The target is a bacterial chromate resistance protein.

Target sequence: MWATRRRPWVDRLASAWLIQRFIDPEARFLWLAAPEDCPATAVGFDFDGAPFSHVGTRVTFEVLVRRFALEAAIPDALGRLIHFLDVGGEPTPEAAGVESILAGLRETITDDDQLLAAACSLFDGLLKSCEMRSGNHEQNGRSSAE

Starting binder: SMSSSSSERERRERIEELQERRAEIVMKLIELFRKKAGKSKDKDDDDVDEEIEKLAAELRELEAELAEELRN

Computed backbone of the complex, before any changes:
């Protein structure tokens, strides 16, 4: 059982997606009204005192990627996108579009389990798109640089 | 007579084996990070950090092997 604050936005949605797809396929999520409501038997994320939360400049998604050795599975471009949407910084090409879609989904879907399911489809697509671009960019950059 | 079906069974069994070991390592890492987030500690965290580093290294190798098996 995993737990975070209700009405998730980008970092919590992306973190829950990462947990379900790469860390714990049997994950279930509690959507907390307050961090104090986190049961002792649940694994908290993205709130003060949780086992997995922001560390320095890293958002919770980035912390999870590092701690579970997922750097090879998760393209840098995806991490930069999620970082930018959560705390700002360097925008990425997809950022405005992704933000628009997630904002619409969050506004129209009031059940957080259903919101996560919809966001998971979006993140599955983003992961695939980033993988295709990463592989193509590395091949082109290596050969064309000389 | 179909050696390719035997090879597919061996590959599938290897993937399942890797996924089971991955789940074990992941559960251990979750508990270790819960311990680090714990408030009271009369013992230092060096043993926890060492175990985390060891498990993370094992997980990294396992993820690379699993990715290779899934690619083929």
């Amino acid at each position: 059982m995993w737990a975070t604050r209700r009405r998730p936005w980008v970092d919590r949605l992306a973190s829950a997606w990462l947990i379900q797809r790469f860390i714990d396929p049997e994950a279930r999520f509690l959507w907390l009204a307050a961090p104090e409501d986190c049961p002792a038997t649940a694994v908290g994320f993205d709130f003060d005192g949780a086992p997995f939360s922001h560390v320095g400049t890293r958002v919770t998604f980035e912390v999870l990627v590092r701690r579970f050795a997922l750097e090879a599975a998760i393209p840098d471009a995806l991490g930069r996108l999620i970082h930018f949407l959560d705390v700002g910084g360097e925008p990425t090409p997809e950022a405005a579009g992704v933000e628009s879609i997630l904002a619409g989904l969050r506004e129209t879907i009031t059940d957080d389990d259903q919101l996560l399911a919809a966001a998971c489809s979006l993140f599955d697509g983003l992961l695939k798109s980033c993988e295709m671009r990463s592989g193509n960019h590395e091949q082109n950059g290596r050969s064309s640089a000389e | 007579s179909m050696s390719s079906s035997s090879s597919e069974r061996e590959r599938r069994e290897r993937i399942e084996e890797l996924q089971e070991r991955r789940a074990e390592i992941v559960m251990k890492l979750i508990e270790l990070f819960r311990k680090k987030a714990g408030k009271s500690k009369d013992k230092d965290d060096d043993d926890v950090d060492e175990e985390i580093e060891k498990l993370a290294a094992e997980l990294r190798e396992l993820e690379a092997e699993l990715a290779e098996e899934l690619r083929n």

Every structure and binding effect here is a prediction from computer-generated interfaces, not a measurement.

## Step 1

We begin with R22K+A56G, in the binder's first and second helices respectively. Neither original residue makes steady contact with the target. The pair is predicted to leave binding essentially unchanged. K22 hydrogen-bonds to the backbone of target F22, to no evident benefit, so the starting design remains our reference.

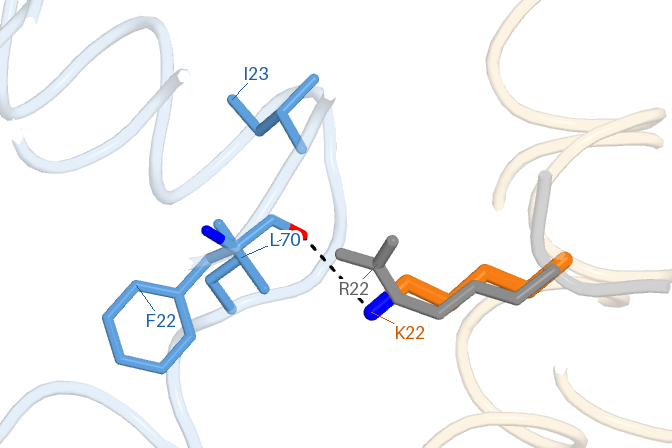
R22K near target F22, I23 and L70, with the old side chain gray, the new one orange and target residues blue. The close-ups each come from a single predicted structure, whose polar contacts are dashed; the text counts only contacts that most of the models share.

## Step 2

Next comes F33G+E63I. F33, in the first helix, rests against target F52 and R67, while E63, in the second, grazes A69 and L70. The prediction classes this mutant as strongly affinity-reducing. No reliable bound arrangement emerges, plausibly because glycine removes the ring and also destabilizes helices.

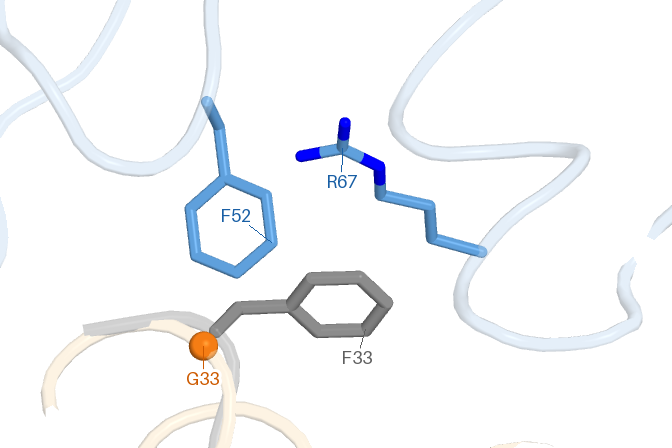
F33G near target F52 and R67, overlaid on the reference's pose.

## Step 3

E10A+F33Y changes a first-helix residue clear of the target and the ring beside target F52 and R67. This variant is a stronger predicted binder and becomes the reference. Y33 keeps the same partners, and A10 has none, so the contacts don't explain the gain or tell us which mutation supplies it.

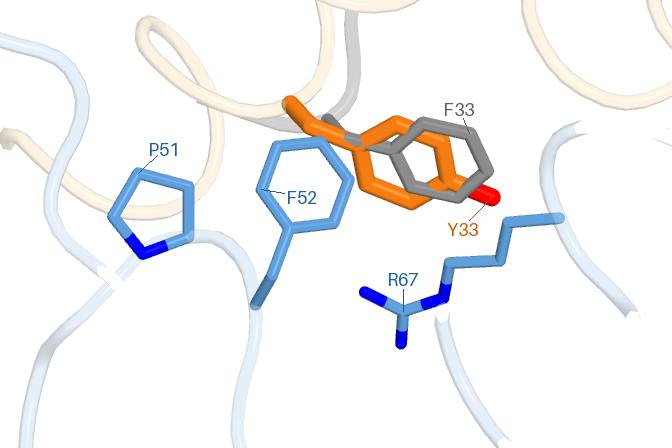
F33Y beside target P51, F52 and R67.

## Step 4

From that reference we build Y33E+A37E, replacing the tyrosine and, a helical turn later, the alanine touching target P51. Toward the target, it is expected to be much the weaker binder. The model finds no convincing pose. Charged carboxylates probably suit this largely nonpolar patch poorly.

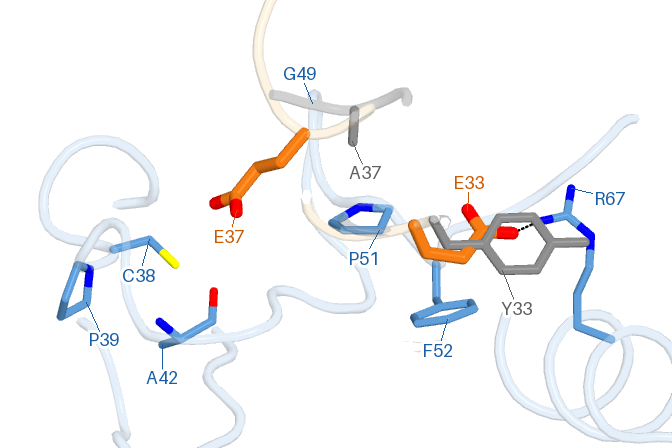
Y33E+A37E with target residues including P51, F52 and R67.

## Step 5

A37D+L59M changes the alanine at target P51 and a second-helix leucine lying against target F68 and A69. The pair weakens predicted binding. D37 still meets P51, and binder R34 gains a hydrogen bond to the target's A42 backbone, but M59 loses F68. That loss, or charge beside the proline, may be the cost.

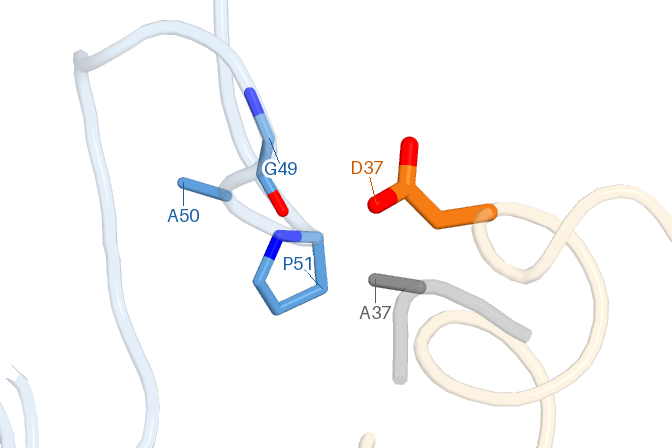
A37D beside target G49, A50 and P51.

## Step 6

Now take R12L+R34H, both in the first helix. R12 has no lasting partner, while R34 hydrogen-bonds to the backbone of target A40 and touches V43 and P51. The mutant is classed as affinity-enhancing in the prediction, and we carry both mutations forward.

H34 keeps those contacts, adds a hydrogen bond to the A42 backbone and touches T41. Binder I30 also reaches target I23. The compact ring seems to fit this loop well, though a contribution from L12, still off the interface, remains possible.

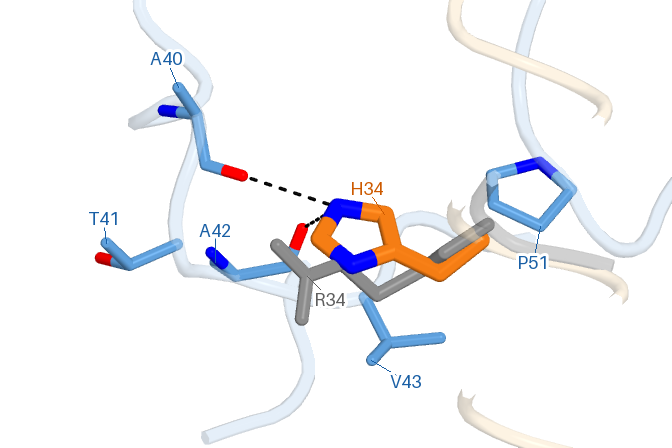
R34H against target A40, T41, A42, V43 and P51.

## Step 7

Y33V+L59I alters the binder's contacts with target F52 and R67, and with F68 and A69. The variant is a far weaker predicted binder than the reference. It has no dependable pose. Both replacements are hydrophobic but branch near the backbone, which suggests that shape and reach matter too.

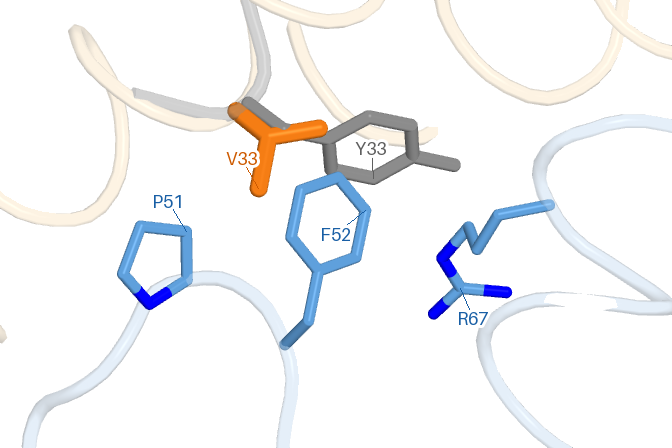
Y33V near target P51, F52 and R67.

## Step 8

In the second helix we try R60E+A67L. R60 touches target A69, and binder A67 has no steady partner. Set against the reference, this is computed to be the weaker binder. Neither new residue engages the target. Losing the A69 contact may matter, as may placing negative charge near target E71.

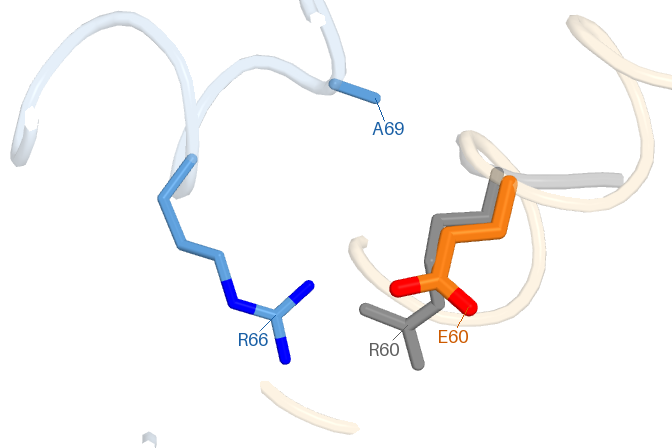
R60E near target R66 and A69.

## Step 9

L59G+N72Q changes the leucine against target F68 and A69, along with the binder's last residue, which is clear of the target. Predicted binding weakens sharply. G59 only brushes A69, and Q72 stays unengaged. The likely cause is the missing hydrophobic cover over F68.

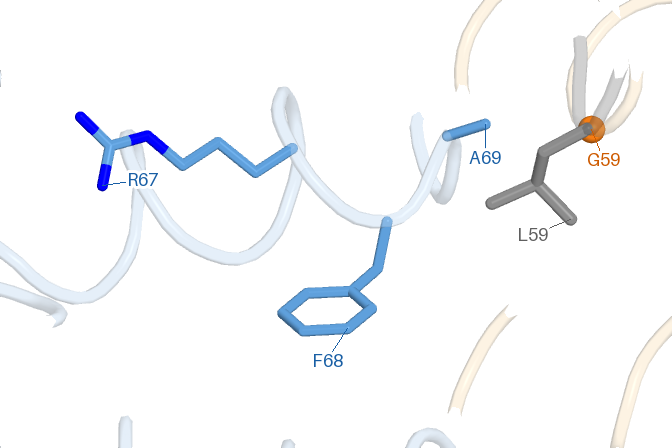
L59G beside target R67, F68 and A69.

## Step 10

Consider V26T+Y33M. V26, in the first helix, sits against target I23 and F68, and Y33 against F52 and R67. The computed classification is strongly affinity-reducing. T26 loses I23, while M33 trades R67 for P51. A hydroxyl in a greasy patch and the loss of a flat ring could both contribute.

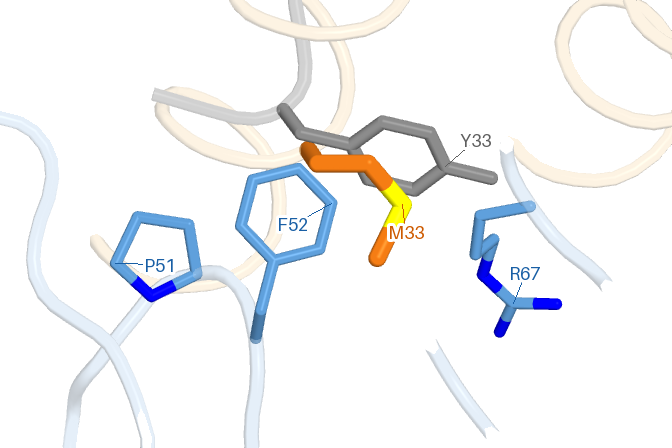
Y33M beside target P51, F52 and R67.

## Step 11

I30V+D45T trims the first-helix isoleucine nestled among target W2, I23, V43 and F68, and changes a second-helix residue off the interface. In predicted binding the variant is about level with the reference, which stays. V30 loses only I23, and binder M27 picks up target D24. A slightly smaller hydrophobic residue appears tolerable.

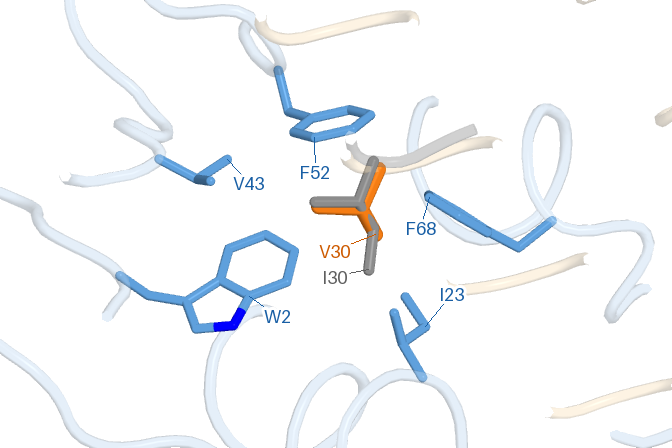
I30V among target W2, I23, V43, F52 and F68.

## Step 12

We build H34T+L59I, changing the histidine bonded to the target's A40 and A42 backbone and the leucine at F68 and A69. It is modelled as by far the weaker binder. T34 retains only P51, and I59 only A69. Threonine seems too short to bond with the loop, and isoleucine ill-shaped to reach F68.

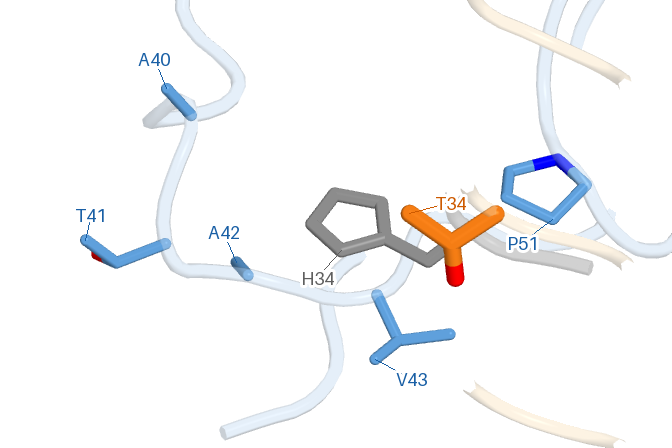
H34T near target A40, T41, A42, V43 and P51.

## Step 13

V26K+L59F changes residues that share target F68, with V26 also touching I23 and L59 touching A69. The pair is predicted to weaken binding greatly. K26 keeps I23 and hydrogen-bonds to the target's F22 backbone but leaves F68, while F59 gives up A69. Charge and bulk probably disturb a snug hydrophobic fit.

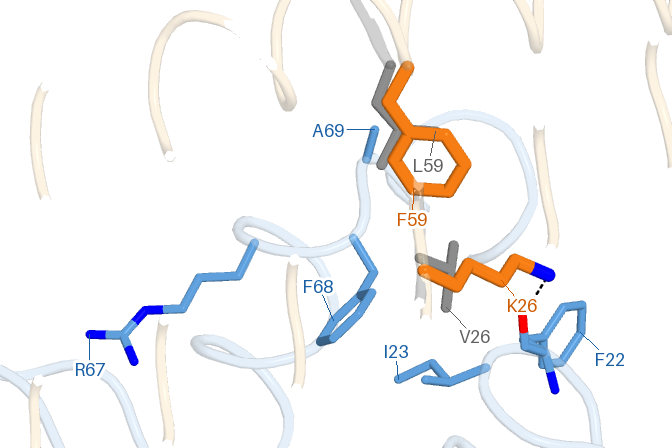
V26K+L59F around target F22, I23, R67, F68 and A69.

## Step 14

Next is R22Q+R60Y. In the current reference, R22 hydrogen-bonds to the backbone of target F22, and R60 touches A69. The prediction labels this mutant affinity-reducing. Q22 disengages, whereas Y60 keeps A69 and hydrogen-bonds to target E71 and the R66 backbone. The contacts don't readily explain the decline, though both mutations remove positive charge.

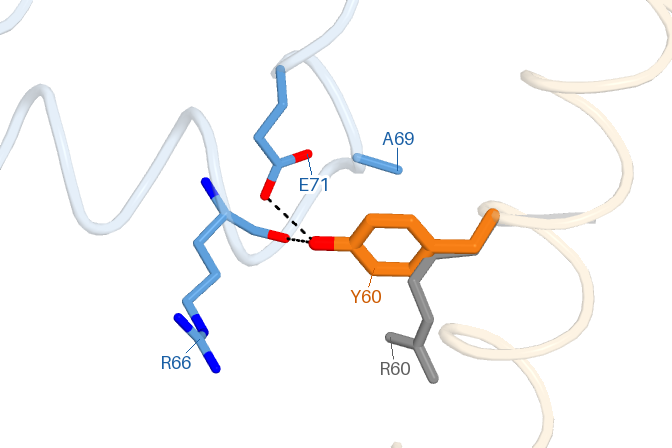
R60Y beside target R66, A69 and E71.

## Step 15

A37I+E63T enlarges the alanine at target P51 and replaces a glutamate skimming F68 and A69. The variant is expected to bind far more weakly than the reference. I37 touches A50 as well as P51, and T63 just grazes A69. Crowding at the loop is possible, but the contacts give no clear cause.

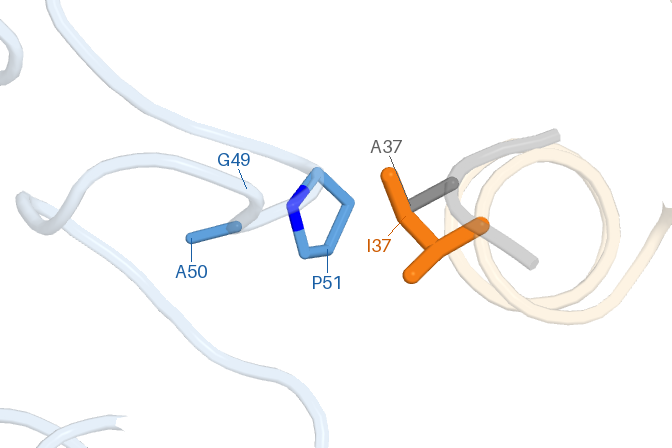
A37I beside target G49, A50 and P51.

## Step 16

Y33N+R60E replaces the ring against target F52 and R67 and the arginine at A69. This is much the weaker binder in the prediction. No trustworthy pose remains. Since the variant carrying R60E in step 8 stayed docked, the lost ring is the likelier cause.

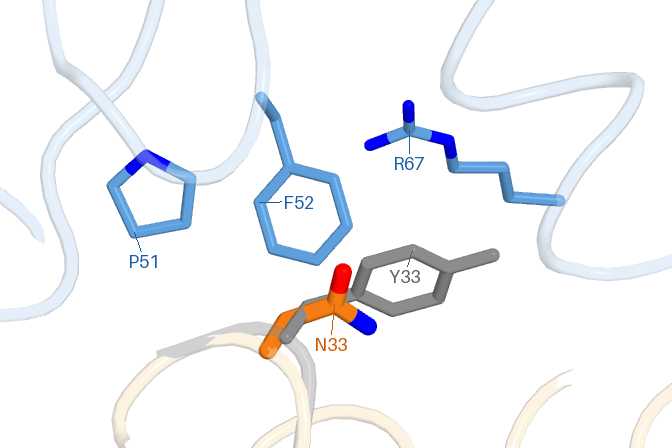
Y33N near target P51, F52 and R67, overlaid on the reference's pose.

## Step 17

R22K+A37K changes the arginine bonded to the target's F22 backbone and the alanine at P51. Together they weaken predicted binding. K22 makes no such bond this time, and K37 only skirts G49, A50 and P51. Because R22K was tolerated in step 1, albeit in an earlier design, suspicion falls on the long, charged K37.

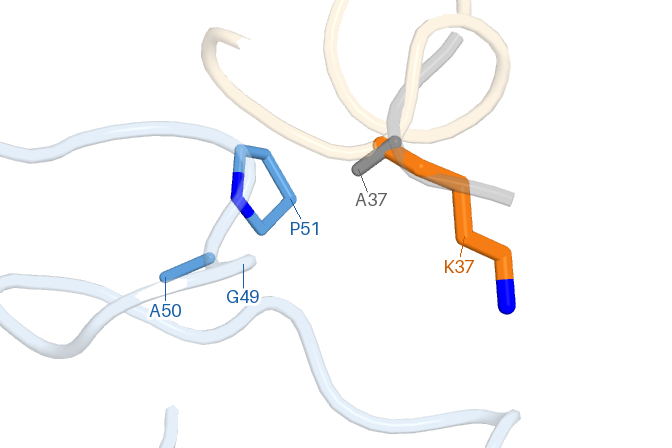
A37K near target G49, A50 and P51.

## Step 18

Y33F+H34K changes the ring at target F52 and R67 and the histidine bonded to the A40 and A42 backbone. The mutant's predicted class is affinity-reducing. F33 keeps its partners, but K34 loses T41 and the A42 bond, and binder I30 loses target I23. Flexible lysine seems to fit less closely than histidine, though the missing tyrosine hydroxyl may also count.

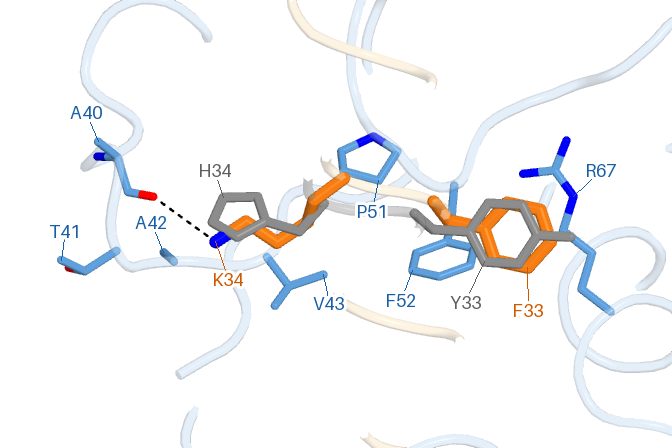
Y33F+H34K with target A40 to V43, P51, F52 and R67.

## What the target wants

The best design comes from step 6. It carries E10A+R12L+F33Y+R34H and is predicted to bind better than the start, with a confidently modelled interface.

Final binder: SMSSSSSERARLERIEELQERRAEIVMKLIELYHKKAGKSKDKDDDDVDEEIEKLAAELRELEAELAEELRN

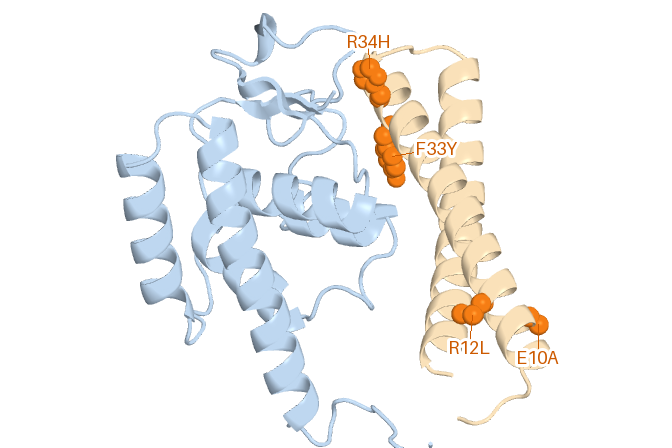
The final complex, with the target pale blue, the binder pale orange and the mutated side chains as orange spheres.

The predictions favor a hydrophobic cluster around target F68, formed by binder V26, L29, I30 and L59, with valine tolerated at 30. They favor an aromatic ring at 33 against target F52 and R67, and histidine at 34 to hydrogen-bond with the A40 and A42 backbone. Beside target P51 they favor a small alanine at 37, and near A69 an arginine at 60.

Predicted binding suffers in variants with a nonaromatic residue at 33, a polar one at 26, a larger or charged one at 37, or any tested substitute for L59. Because the mutations come in pairs, each preference is an inference, and extra contacts alone do not guarantee a better prediction.